# Mutating a minibinder against a bacterial DUF3842 family protein

The starting design was a 65-residue minibinder, modelled with two helices against a bacterial DUF3842 family protein. All structures and mutation effects here were computed by prediction, not measured.

Target: MQLAVIDGMGGGLGAQLTEKLDGAIGDEVEIIALGTNAQATGRMLEAGADRGASRDNAIIHMSGRVDIIAGPLGIMIPNSMMGEISPAVAEAVAKSGAKKFILSIQQPHFELVGRKSNSLDELLDELTEEIAGYVEGESGESK

Starting binder: HLSIEEQAEIVLEILKIEAYEDLKEPPKEEHGDNEELFKAVQEEAKAHVEGLRPNVEKFVKLLNQ

Backbone model:
Amino acid sequence: MQLAVIDGMGGGLGAQLTEKLDGAIGDEVEIIALGTNAQATGRMLEAGADRGASRDNAIIHMSGRVDIIAGPLGIMIPNSMMGEISPAVAEAVAKSGAKKFILSIQQPHFELVGRKSNSLDELLDELTEEIAGYVEGESGESK
Amino acid sequence: HLSIEEQAEIVLEILKIEAYEDLKEPPKEEHGDNEELFKAVQEEAKAHVEGLRPNVEKFVKLLNQ
């Protein structure tokens, strides 16, 4: 099972999420860092990702292959992150068959940021717990 | 039930939070002795997010289909 963490710019959110996921999910799940730039990828690797690749083509390619995508909301918005999320990247993420865990949008469209917490750390903890629960359901521990 | 416009405002605020986190600890030399420059960079990032409003509205509309 492969989980991609996608981020850009300084990679700060991606790194924080990667660190929490590395501590919360089992080694049978490979965490792949996909940064729009090498700094973002490198920070996610330092935070505990197993492998990494950078830039548009890597993200587009791997988005079609991984089982799970996680990251900040901006990875789905064209030209976000000061333009580092190209329209092609945003489209590839949106069209991927992977299960998507986007910060602050975990449920149907009407459940947005702030329903339980306004702290970034609390939102990342909640996202991490939801991913861990999903992975357990898919990896057969509860099957 | 939130309108499309209300959902778009929430998404824009999330994107501003995400942009702030990327600027939270910039390199010391880039803002060390110039607080006004650092604040200008933060405001530019927030203004960029506001410019994404058409893309955010399109995204929200797709989520509601």

On binder helix 1, Val11, Ile14, Leu15 and Glu18 gathered around target Leu73, while Asp22 lay near the like-charged target Asp7. On helix 2, His48, Leu52, Asn55 and Phe59 followed the target loop from Ile77 to Met82. Each mutant was built on, and compared with, the best design so far, called the reference.

## E18F and D22T

Binder Glu18 hydrogen-bonded to the backbone of target Leu73 and Gly74, and binder Asp22 touched target Met9. The pair was flagged for a predicted loss of affinity and dropped. The mutant could not be placed reliably. Phenylalanine cannot make glutamate's hydrogen bonds, a plausible cost, though neither mutation was tested alone.

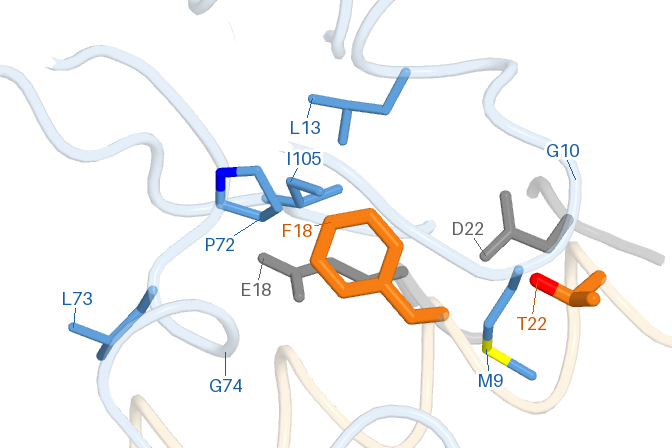
E18F and D22T near target Met9, Leu73 and Gly74, with old side chains gray, new ones orange and target residues blue. Throughout, dashed lines are the polar contacts of just the one model drawn; some don't hold up in repeat predictions, and the text doesn't count them.

## L52V and Q65R

Binder Leu52 rested against target Asn79 and Ser80, whereas the binder's terminal Gln65 had no lasting contact. The predicted effect on affinity was detrimental, and the reference stood. No dependable binding geometry emerged. Valine may have been too short to reach the loop, but Q65R could also have contributed.

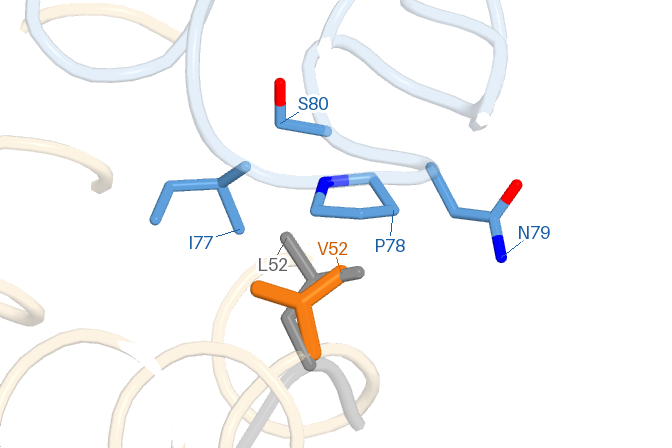
L52V beside target Asn79 and Ser80.

## I14F and V56L

Binder Ile14 touched target Leu73 and Ser104, and binder Val56 grazed target Ile77. This mutant was expected to lose affinity and was discarded. Its placement was uncertain, so crowding by the two larger side chains was only a possible explanation.

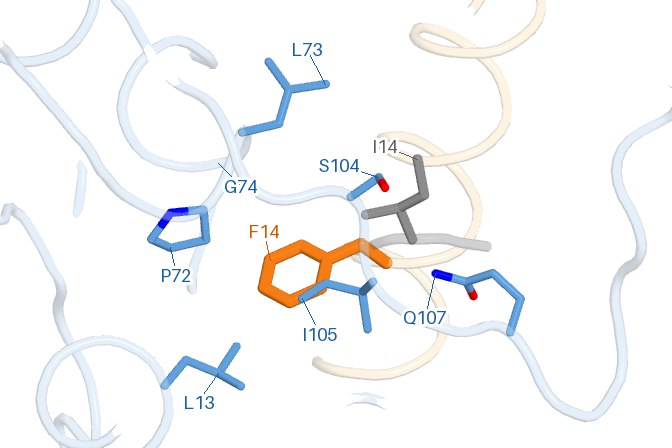
I14F near target Leu73, Ser104 and Ile105.

## V11W and F59R

Binder Val11 met target Leu73, while binder Phe59 covered target Leu73, Met76, Ile77 and Ile105. The prediction flagged a possible affinity loss, and neither mutation was kept. The model found no convincing arrangement. Tryptophan's bulk or arginine's charge may have suited this hydrophobic patch poorly.

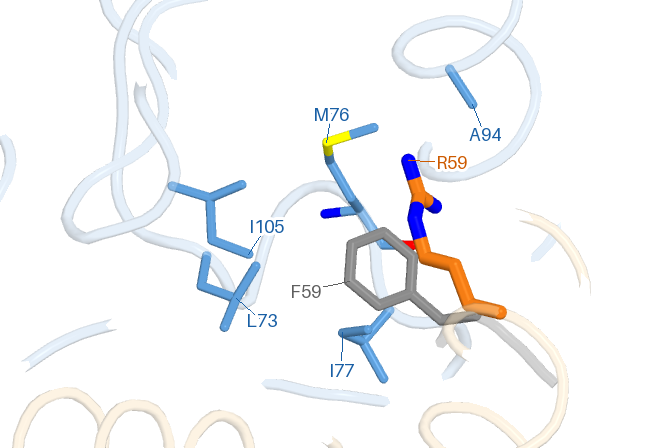
F59R, laid onto the earlier design's pose, near target Leu73, Met76 and Ile77.

## Q42M

Binder Gln42, on helix 2, made no consistent contact with the target. The computed effect on affinity was strongly beneficial, and the mutant became the reference.

Met42 did not engage the target either. Elsewhere, binder Ala19 gained contact with target Met9, and binder His48 added a hydrogen bond to the backbone of target Gly83, while binder Asn55 lost its packing against target Pro78. Methionine favors helices and may have steadied the binder's fold, but the contacts offered no direct explanation.

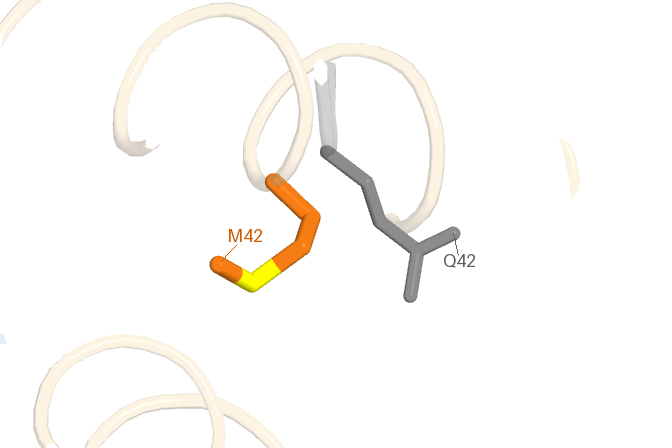
Q42M, with no target residue close enough to draw.

## I10Y and E21G

Binder Ile10 brushed target His109, and binder Glu21 lay against target Leu13 and Leu120. The mutant was predicted to lose much affinity and was rejected.

Tyr10 reached target Ser104, Phe110 and Leu112, but Gly21 held no contact, the binder shifted, and its Ala19 and Leu23 left target Met9. Glycine removes side-chain packing and loosens helices, while tyrosine might have pushed the binder aside; their effects could not be separated.

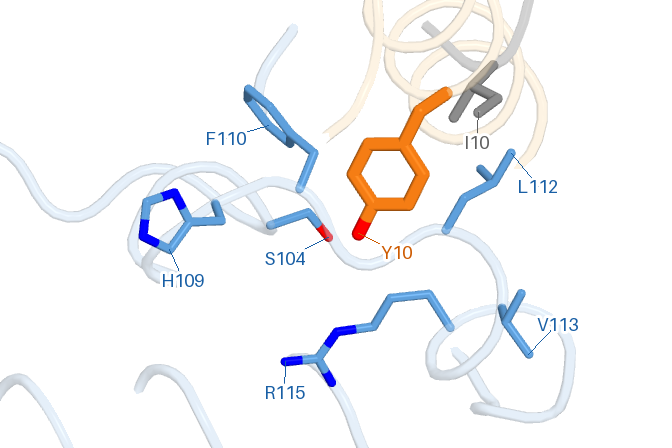
I10Y among target Ser104, His109, Phe110 and Leu112.

## L52Y

Binder Leu52 still sat against target Asn79 and Ser80. This mutation was flagged for a large predicted affinity loss, so leucine stayed. The complex could not be modelled with confidence. Taken with the earlier valine mutant, this suggested that the loop suited leucine's particular size and shape.

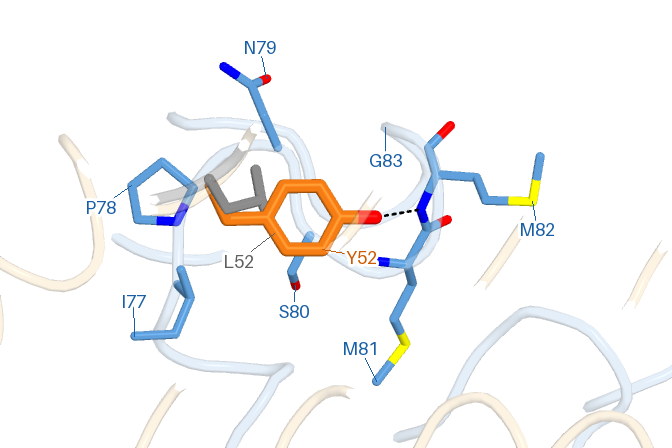
L52Y beside the target loop from Ile77 to Gly83.

## V11L and H48K

Binder Val11 touched target Leu73. Binder His48 leaned on target Met82 and hydrogen-bonded to the backbone of target Asn79 and Gly83. The modelled effect on affinity was unfavorable, and both mutations were dropped.

Leu11 and Lys48 kept the packing partners, but both hydrogen bonds disappeared. Flexible lysine probably could not reproduce the geometry of histidine's ring, although a cost from V11L remained possible.

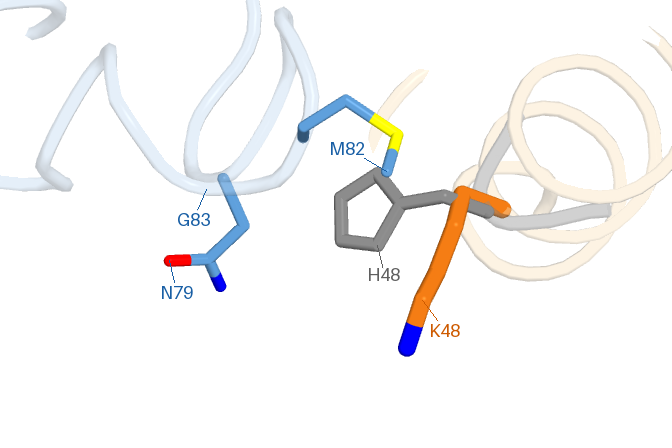
H48K with target Asn79, Met82 and Gly83.

## N55I

Binder Asn55 donated a hydrogen bond to the backbone of target Pro78. The mutant was expected to bind far more weakly and was set aside. It had no trustworthy placement. Isoleucine's side chain cannot donate a hydrogen bond, so it likely left the target carbonyl without a partner.

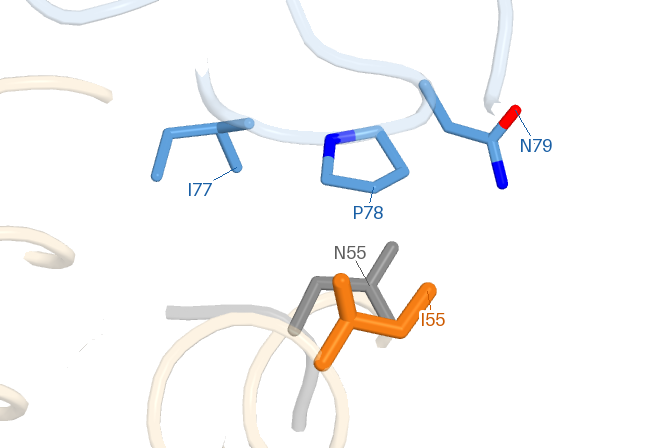
N55I beside target Ile77, Pro78 and Asn79.

## A19V and F59T

Binder Ala19 touched target Met9, and binder Phe59 spanned target Leu73, Met76 and Ile77. The calculation flagged a possible loss of affinity, leaving the reference unchanged.

Val19 still met target Met9, but Thr59 retained only target Ile77. Reduced hydrophobic coverage was a likely cost, despite contacts gained elsewhere, though A19V's share was unknown.

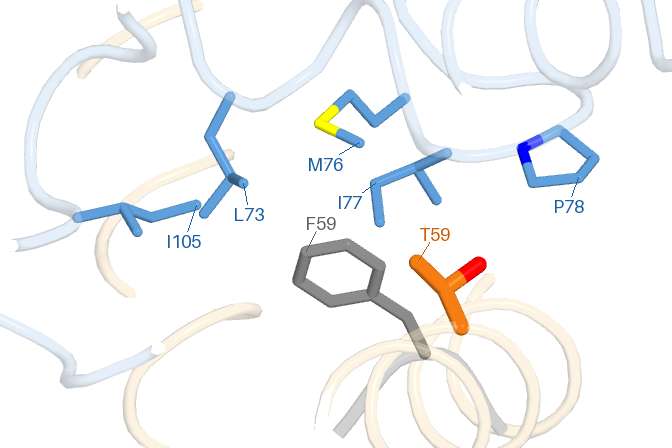
F59T facing target Leu73, Met76 and Ile77.

## P27H and K39N

Neither binder Pro27, on helix 1, nor binder Lys39, on helix 2, engaged the target persistently. The predicted effect on affinity was beneficial, and both mutations joined Q42M in the reference.

The new residues also stayed off the interface. However, binder Pro26 now touched target Gly10 and Arg43, and binder Glu29 formed a salt bridge with that arginine. Removing a proline may have let this stretch settle closer, but neither mutation could be credited alone.

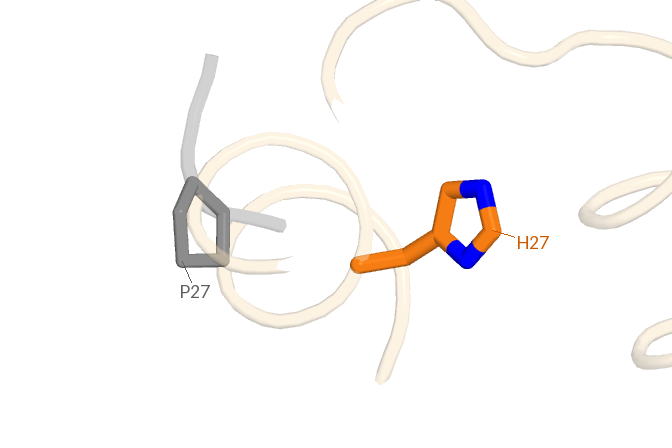
P27H, with the old binder laid onto the new pose and no target residue near enough to draw.

## L52Q and F59I

Binder Leu52 contacted target Asn79 and Ser80, and binder Phe59 lay over target Leu73, Met76 and Ile77. The mutant was predicted to suffer a large affinity loss and was discarded. Its position on the target was unresolved. Making one side chain polar and shrinking the other plausibly undermined helix 2's packing.

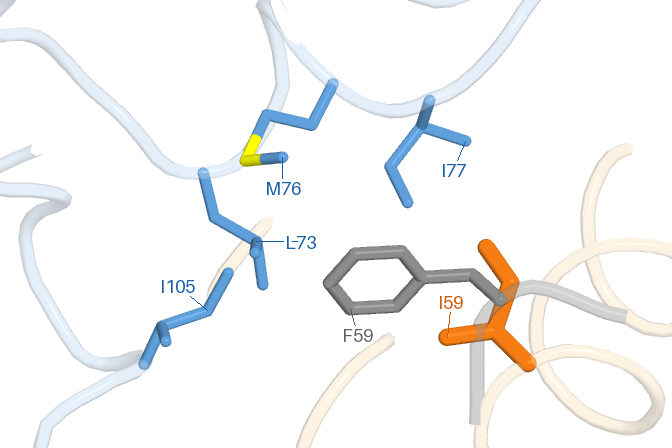
F59I near target Leu73, Met76, Ile77 and Ile105.

## N55H and F59W

Binder Asn55 bonded to the backbone of target Pro78, while binder Phe59 covered the patch around target Leu73. The pair was flagged for a steep fall in predicted affinity and was not kept.

His55 lost the hydrogen bond and only skimmed target Asn79. Trp59 retained target Met76 and Ile77 but missed Leu73. Either loss could have mattered, suggesting that polarity and aromaticity also needed suitable geometry.

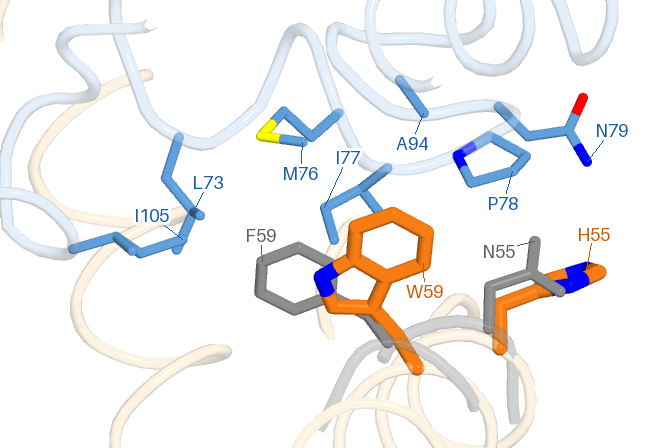
N55H and F59W near target Leu73, Met76, Ile77, Pro78 and Asn79.

## I17N and V49T

Binder Ile17, on helix 1, and Val49, on helix 2, both lacked stable target contacts. The computed effect on affinity was favorable, and both mutations entered the reference. Neither new residue gained a target partner, so contacts did not explain the result. Polar side chains may simply have suited these positions better.

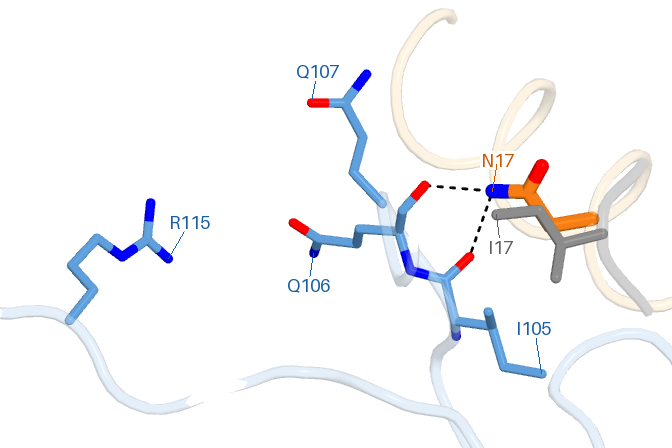
I17N with target Ile105, Gln106, Gln107 and Arg115.

## P26W

Binder Pro26 nestled against target Gly10, Gly12 and Arg43. The mutant was expected to lose affinity, so proline remained.

Trp26 touched target Gly10 and Gln39 instead. Binder Asp22 gained a backbone hydrogen bond with target Gly10, but binder Glu30 lost its bond to target Gln39. Compact proline probably fitted this glycine-rich surface better.

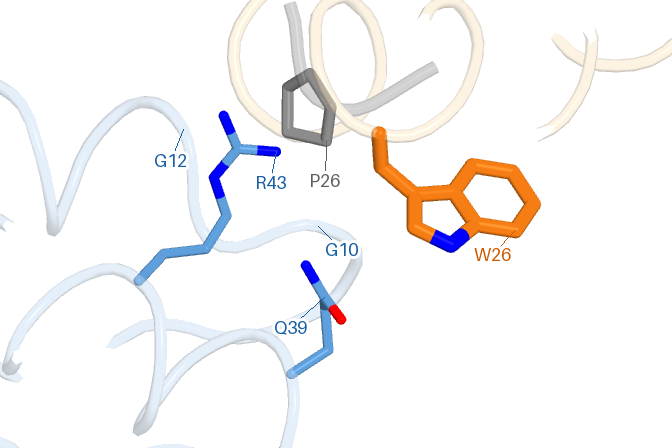
P26W among target Gly10, Gly12, Gln39 and Arg43.

## I14F

Binder Ile14, against target Leu73 and Ser104, was now mutated alone. The prediction flagged reduced affinity, and the reference stood.

Phe14 kept both partners and added target Val113, yet binder Glu30 lost its distant hydrogen bond to target Gln39. The ring may have subtly altered the helix's seating, consistent with the earlier double mutant.

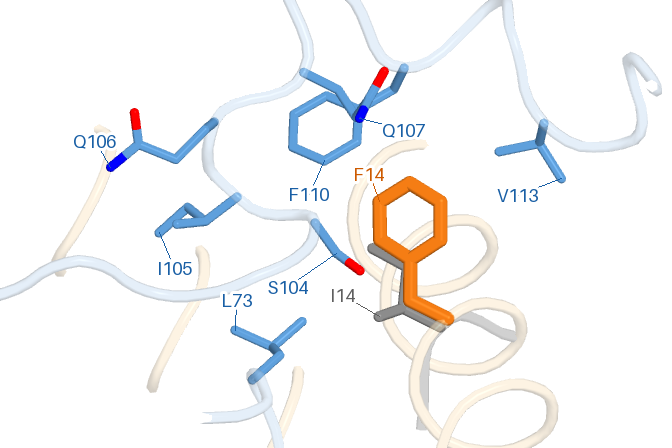
I14F near target Leu73, Ser104 and Val113.

## F59M

Binder Phe59 bridged target Leu73, Met76 and Ile77. The predicted effect on affinity was detrimental, and phenylalanine was retained.

Met59 reached only target Ile77. Binder Val11 also left target Leu73, and binder Asn55 lost its bond to target Pro78. Phenylalanine's flat ring apparently covered this patch in a way that a flexible hydrophobic chain could not.

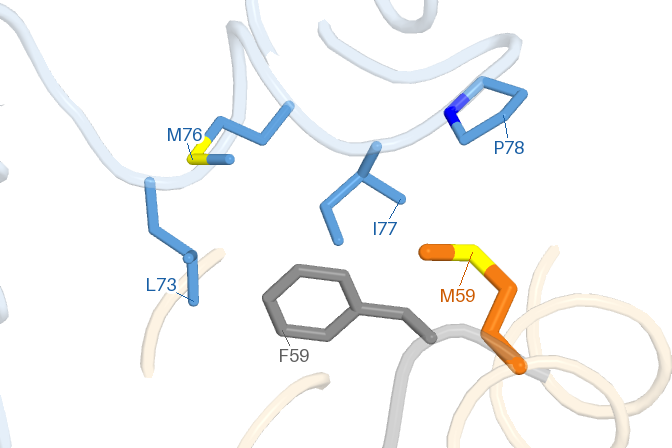
F59M beside target Leu73, Met76, Ile77 and Pro78.

## The final design and what the target wants

The best design carried I17N, P27H, K39N, Q42M and V49T, and its predicted binding was far better than that of the start.

Final binder: HLSIEEQAEIVLEILKNEAYEDLKEPHKEEHGDNEELFNAVMEEAKAHTEGLRPNVEKFVKLLNQ

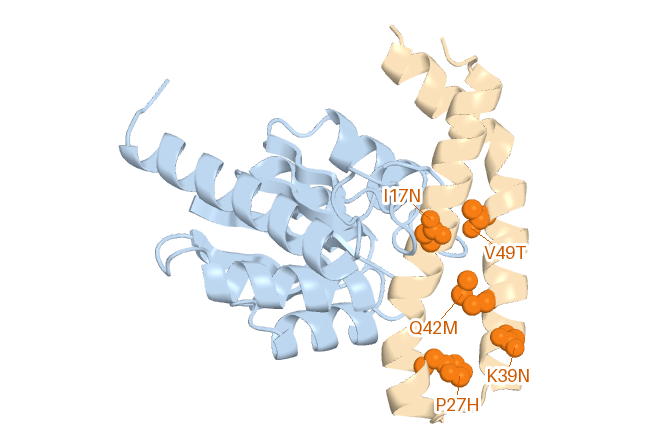
The final complex, with the target pale blue, the binder pale orange and side chains that differ from the start as orange spheres.

The predictions favored hydrophobic cover for target Leu73, Met76 and Ile77, supplied by the binder's aliphatic Val11, Ile14 and Leu15 and aromatic Phe59. Along the adjoining target loop, they favored leucine at binder position 52, flanked by His48 and Asn55 as hydrogen-bond partners for the target backbone. Binder Glu18 and Asp22 also bonded to target backbone, and binder Glu21 supplied packing, though none was mutated alone. Farther along, the preferred model placed compact Pro26 against target glycines, with acidic Glu29 and Glu30 meeting target Arg43 and Gln39, respectively.

The predictions argued against bulky aromatics at binder positions 14, 26 and 52, against removing hydrogen bonds to the target backbone, and against replacing Phe59. They favored preserving these contacting side chains and varying positions outside the interface, where every retained mutation lay.